Nanobody recognition of a helix-and-loop surface on YerC/YecD

The site considered here, on the TrpR-like protein YerC/YecD from Bacillota, posed a problem of mixed chemistry. Glycines and alanines, which offer little side chain to grip, lay among leucines, polar amides and basic residues. A binder had to cover the nonpolar patches while finding partners for any polar groups it buried.

The target sequence, possibly one domain of the protein, was: MKKELHHSGSEAFYETVLKLKDADECRHFFEDICSAHELRTIEQRFQLLYLLTCGNSYSEIEAETGASSATISRASRQLNNSHCGIAGIIARSAK

The starting nanobody was: DVQLVESGGGLVQPGGSLRLSCAASESITDSDIFAWYRQGPGEQRELVAVINPGDIANYADSVKGRFTISRDNAKNMVYLLMSNLRPEDTAVYYCNRVGNGPWGQGTQVTVSS

Residues are numbered sequentially along each chain, not by an antibody scheme. All structures and binding outcomes were computed rather than measured.

Initially, the nanobody's I33 in CDR1 lay against target L79 and A87, while V50, N52 and N58 in CDR2 covered the target's G85, A87, G88, A91 and R92. Framework residues met target T53 to G55 on one side and A91, A94 and K95 on the other. In each round, a script applied one or two swaps to the best design so far, called the reference.

Round 1. The swap Y59F removed the hydroxyl from a CDR2 tyrosine that only grazed target A91 and R92. Predicted binding was essentially unchanged, and the reference stayed. Phenylalanine made the same marginal contact, and binder V98 gained one with target L52. The hydroxyl apparently contributed little.

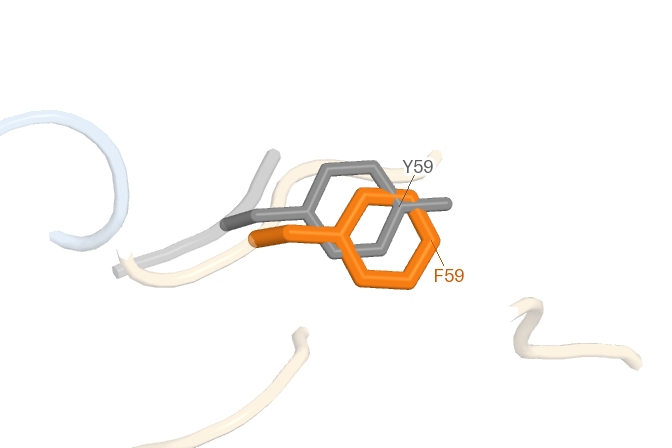
Y59F, with no target residue near enough to draw; in the close-ups, old side chains are gray, new ones orange and target residues blue. The close-ups each come from a single predicted structure, whose polar contacts are dashed; the text counts only contacts that most of the models share.

Round 2. V50A shortened the CDR2 valine that rested on target A87, G88 and A91. This was predicted to impair binding and was not kept. The model could no longer place the nanobody reliably. Because those target residues are so small, the binder probably had to supply the nonpolar bulk, and alanine offered too little.

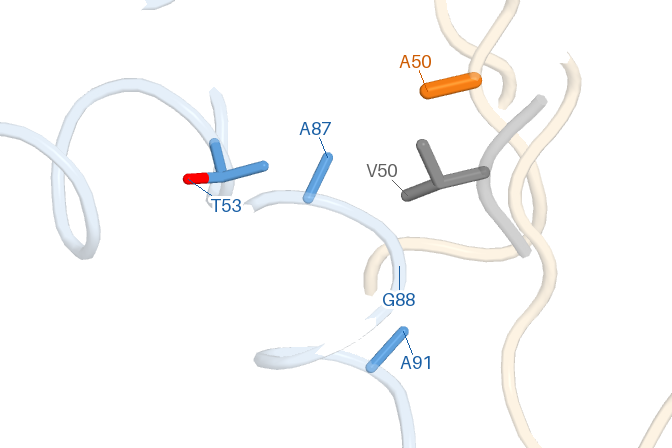
V50A with target T53, A87, G88 and A91.

Round 3. V50G removed the same side chain from target A87, G88 and A91 altogether, while Y59I replaced the tyrosine skimming A91 and R92. The pair was predicted to impair binding and was discarded. Again no dependable arrangement emerged. Loss of the valine was the likelier cause, given round 2, although the swaps were not separated.

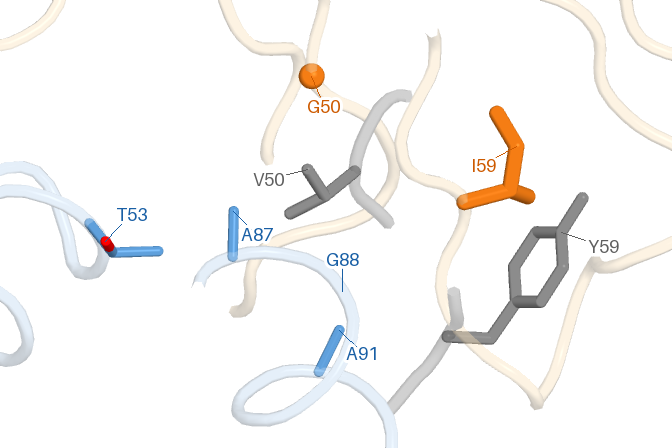
V50G and Y59I with target T53, A87, G88 and A91.

Round 4. D32N turned a CDR1 aspartate with no persistent target contact into its neutral amide. The swap was predicted to improve binding and entered the reference. N32 only brushed target N80, but the backbone of binder V98 gained a hydrogen bond to that residue, and binder N58 gained one to target R92. Removing the charge may have let the neighbouring loops settle more closely.

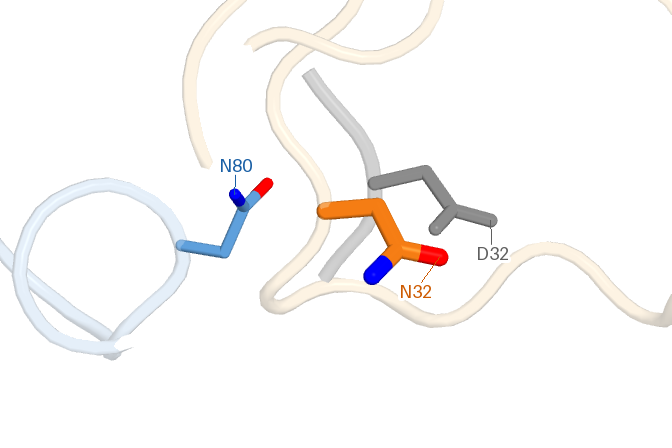
D32N with target N80.

Round 5. N52S shortened a CDR2 residue lightly touching target C84, G85, A87 and G88. Alongside it, V98L enlarged a CDR3 residue that contacted target L79 and hydrogen-bonded through its backbone to N80. The prediction showed no clear change, so neither was retained. S52 grazed only G88, while L98 kept the valine's interactions and also reached target T53. The extra reach brought no net gain in this pairing.

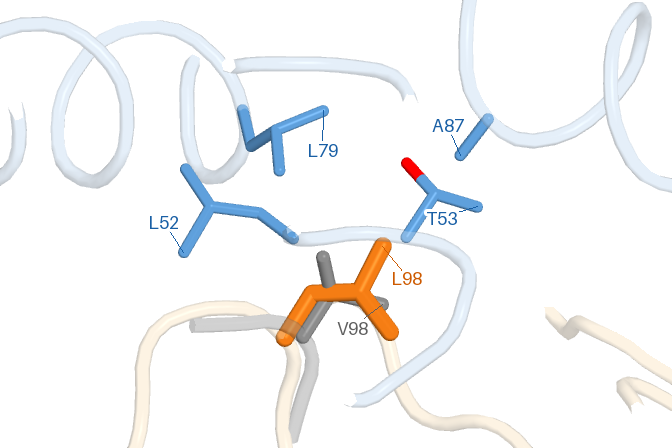
V98L with target L52, T53, L79 and A87.

Round 6. N58W put an indole in place of the CDR2 asparagine that lay against target G88 and hydrogen-bonded to R92. Binding was predicted to be impaired, and the asparagine stayed. The modelled complex became too uncertain to assign contacts. Tryptophan was probably too bulky so close to the helix, and it lacked an oxygen to accept the arginine's hydrogen bond.

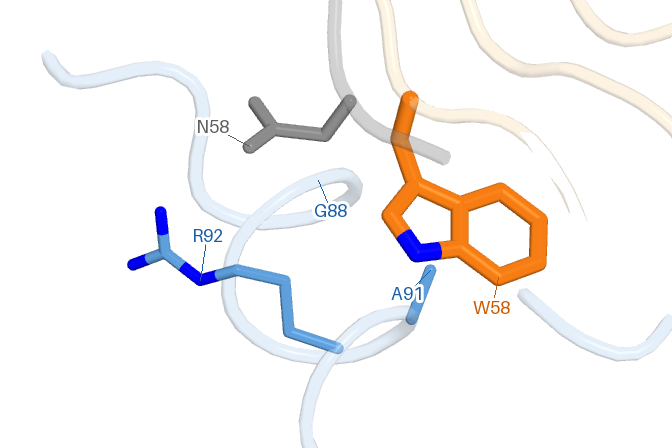
N58W with target G88, A91 and R92.

Round 7. I33P replaced the CDR1 isoleucine that contacted target A87 and made a backbone hydrogen bond to N80. G101K added a side chain at a CDR3 position without lasting contacts. Together they were predicted to improve binding, and both were carried forward. P33 nestled against target L79, N80 and A87, and K101 lay against target Y58. Elsewhere, binder N32 hydrogen-bonded to target N80, binder R45 bonded to the target G55 backbone, and binder V98 reached target A87, although binder N58 lost its bond to R92. A stiffer CDR1 and new cover for the tyrosine could each have helped.

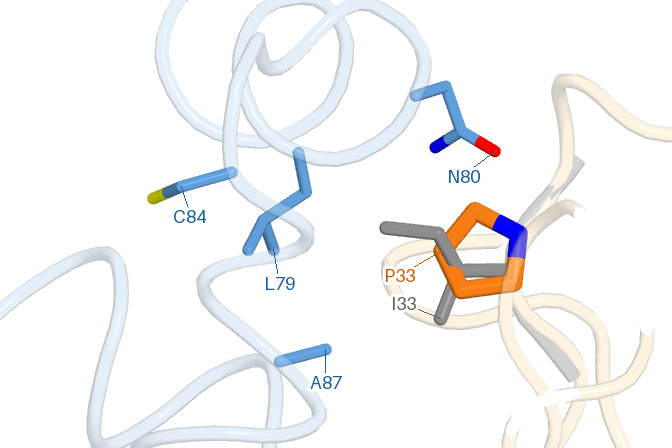
I33P with target L79, N80, C84 and A87.

Round 8. G54R introduced a long, charged side chain at a CDR2 glycine that had no regular contact with the target. It was predicted to impair binding and was set aside. R54 only grazed target S82 and H83. Binder N58 gained contact with target R92, but the bond from binder N32 to N80 and the contact of binder V98 with A87 disappeared. The cost seemed indirect, perhaps a small shift in how the loops sat.

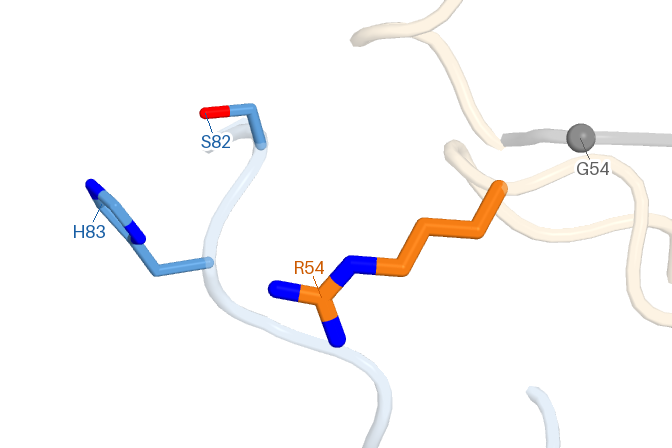
G54R with target S82 and H83.

Round 9. G99R replaced a CDR3 glycine whose backbone hydrogen-bonded to target Y58 and S76. The swap was predicted to impair binding severely, leaving the reference in place. No trustworthy binding geometry was found. A backbone that approached the target so closely probably left no room for arginine, or needed a conformation that favors glycine.

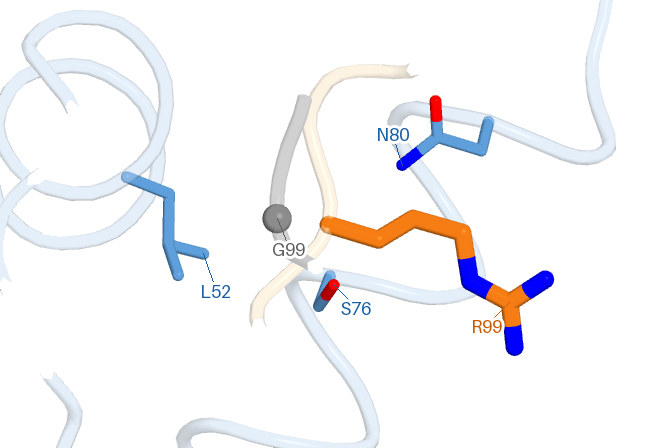
G99R with target L52, S76 and N80.

Round 10. P33T exchanged the proline lying against target L79, N80 and A87, and N52L replaced the asparagine next to target G85. This combination was predicted to improve binding and became the reference. T33 hydrogen-bonded to the L79 backbone and, through its own backbone, to N80, while binder L52 settled against target G88. Binder N32 lost its bond to N80, and binder V98 its contact with A87. Threonine supplies hydrogen-bond donors that proline lacks, which plausibly helped, but its share could not be separated from the leucine's.

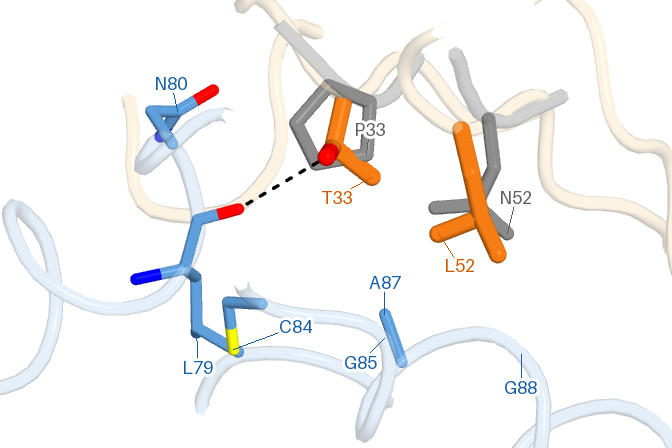
P33T and N52L with target L79, N80, C84, G85, A87 and G88.

Round 11. In CDR2, L52F enlarged the residue against target G88, and P53S replaced the proline against target S82. The two were predicted to impair binding greatly and were dropped. F52 still met G88, but S53 did not hold the S82 contact. Binder N58 gained a bond to the G88 backbone, whereas binder T33 lost its bond to L79, and framework A60 and D61 lost side-on contact with target A94 and K95. Such scattered losses suggested a displaced nanobody, possibly pushed by the aromatic ring.

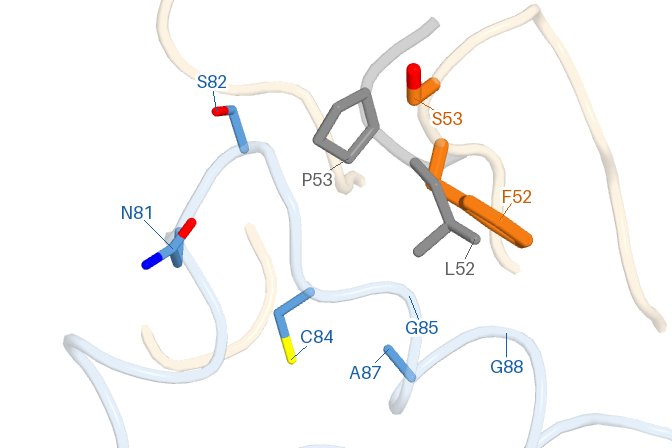
L52F and P53S with target N81, S82, C84, G85, A87 and G88.

Round 12. L52K put a positive charge on the residue contacting target G88, while K101G removed the side chain lying against target Y58. Predicted binding was sharply impaired, and the reference stood. K52 only skimmed target S82 and C84, and G101 no longer engaged the target. Binder V98 left target T53, though binder L47 reached target I90. Uncovering the tyrosine and placing lysine near a largely uncharged loop were both plausible costs.

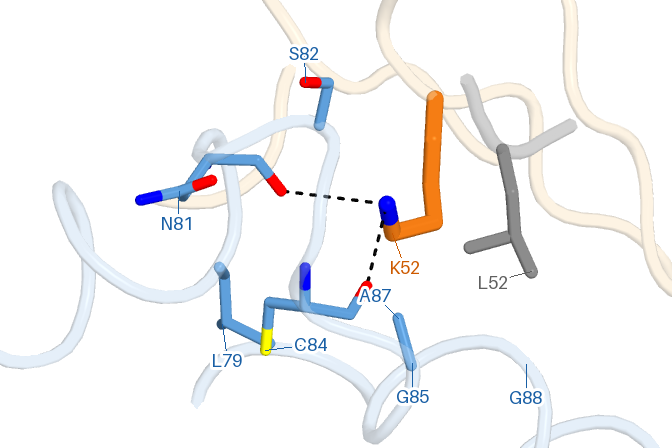
L52K with target L79, N81, S82, C84, G85, A87 and G88.

Round 13. T33L replaced the threonine hydrogen-bonded to target L79 and N80, and L52T shortened the leucine against target G88. A large impairment of binding was predicted, so neither swap was kept. L33 lay against N80 and retained the backbone bond to it, but had no hydroxyl for L79; T52 scarcely reached G88. Framework contacts with target T53, A94 and K95 were also lost. The missing hydroxyl may have mattered, although the paired swap left this unresolved.

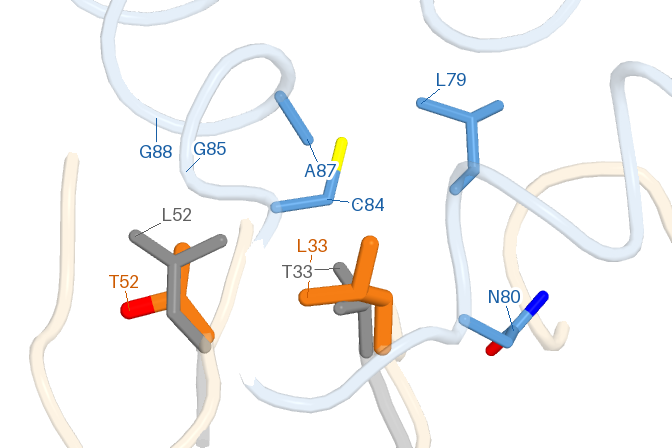
T33L and L52T with target L79, N80, C84, G85, A87 and G88.

Round 14. S31T altered a CDR1 serine at the fringe of target N80, N81 and S82, and Y59M replaced the tyrosine grazing target A91 and R92. Binding was predicted to stay much the same, and the reference was retained. Both new residues made the same faint contacts as before, consistent with tolerant positions at the rim.

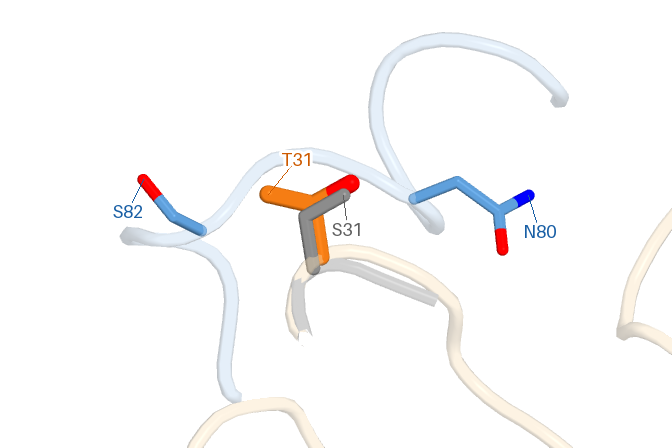
S31T with target N80 and S82.

Round 15. G54R was applied to the reference that now carried T33 and L52, where the CDR2 glycine still made no sustained target contact. It left predicted binding about level and was not adopted. R54 stayed clear of the target, and binder Y37 lost a contact with target T53. The contrast with round 8 suggested dependence on the surrounding residues: the two contacts lost then were already absent here.

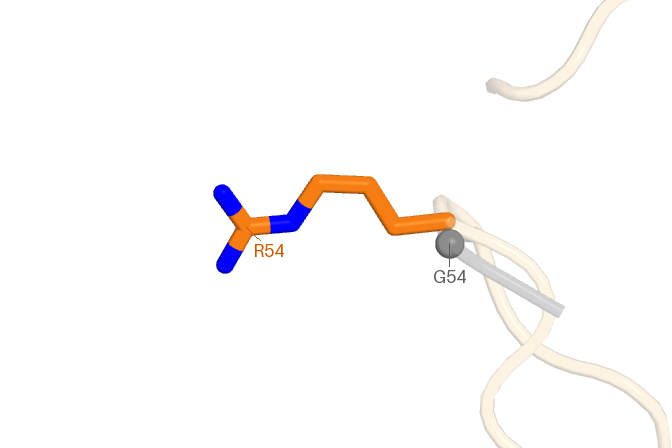
G54R, with no target residue close enough to be shown.

Round 16. L52D placed an acid at the CDR2 position against target G88, and P53G removed the proline ring from target S82. Jointly they were predicted to improve binding, and both joined the reference. D52 only brushed target C84 and G85, and G53 had no stable contact. Binder V50 gained contact with G88, while binder Y37 and V98 lost contacts with target T53, and binder G99 its bond to target S76. These contacts did not explain the gain, though a more flexible loop may have seated the valine better.

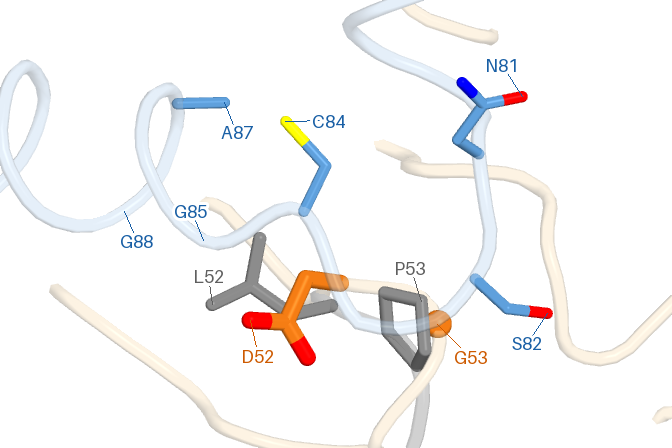
L52D and P53G with target N81, S82, C84, G85, A87 and G88.

Round 17. N58D charged the asparagine that contacted target G88 and was again hydrogen-bonded to R92, while K101Q neutralized the lysine against target Y58. The pair was predicted to impair binding and was not carried forward. Binder D58 stayed against G88 and formed a salt bridge with R92, and Q101 still met the tyrosine. Binder V98 regained target T53, but binder V50 lost G88. The salt bridge may not have repaid the cost of stripping water from a carboxylate.

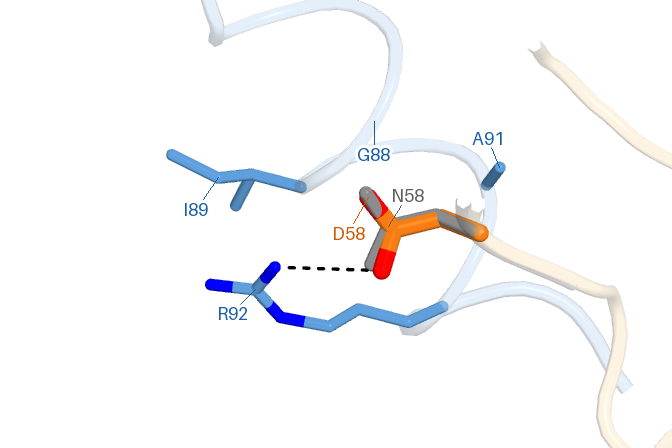
N58D with target G88, I89, A91 and R92.

Round 18. T29S trimmed a CDR1 residue that did not consistently meet the target, and K101Q again replaced the lysine against target Y58. No appreciable change in binding was predicted, so the reference stayed. S29 remained uninvolved and Q101 preserved the contact, suggesting that a long side chain mattered more there than charge. By inference, N58D was the likelier liability in round 17.

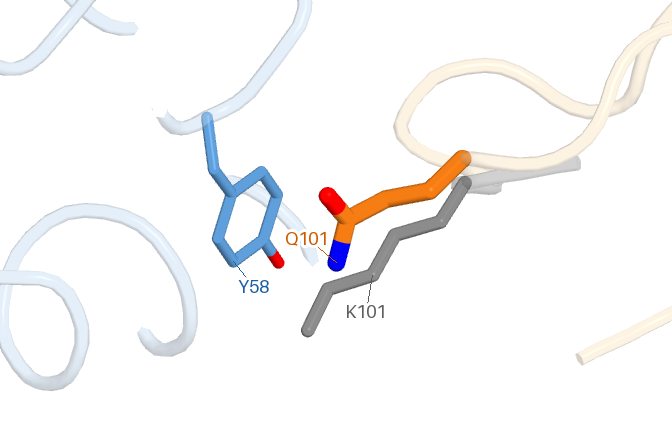
K101Q with target Y58.

The best design overall came from round 16 and carried D32N, I33T, N52D, P53G and G101K relative to the start. It was predicted to bind far better than the starting nanobody, with moderate confidence in the modelled interface.

Its sequence was: DVQLVESGGGLVQPGGSLRLSCAASESITDSNTFAWYRQGPGEQRELVAVIDGGDIANYADSVKGRFTISRDNAKNMVYLLMSNLRPEDTAVYYCNRVGNKPWGQGTQVTVSS

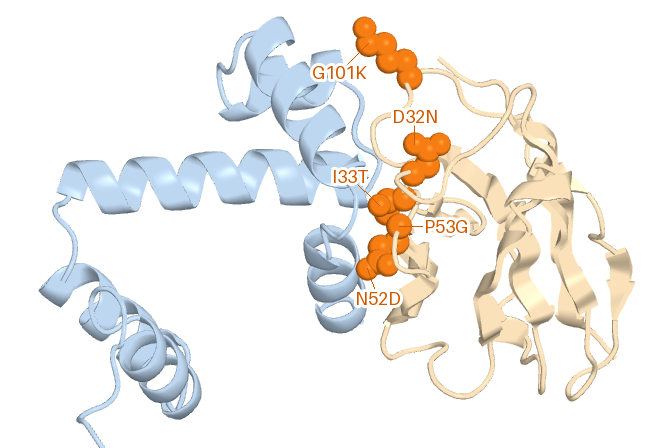
The final complex, with the target pale blue, the binder pale orange and side chains that differ from the start as orange spheres.

Taken together, the predictions favored compact nonpolar cover for the target's A87, G88 and A91, supplied by binder V50, with L47 also against A91. Around target L79 and N80, they favored neutral hydrogen-bonding groups: asparagine over aspartate at binder position 32, threonine at 33, and the backbone of V98. Target R92 was best served by binder N58, and target Y58 by lysine or glutamine at binder position 101. The framework contacts of Y37 and W103 around target T53 to G55, and of A60 to S62 at target A94 and K95, completed the interface, although swaps there were not tested.

The predictions argued against shrinking binder V50, placing tryptophan or probably aspartate at 58, and replacing G99 with a bulky residue such as arginine. Arginine at 54 offered no benefit, while binder positions 29, 31 and 59 appeared tolerant. Position 52 changed only in paired swaps, so it yielded no simple rule: leucine and aspartate appeared in favored designs, the latter beside G53, whereas phenylalanine, lysine and threonine appeared in strongly disfavored ones.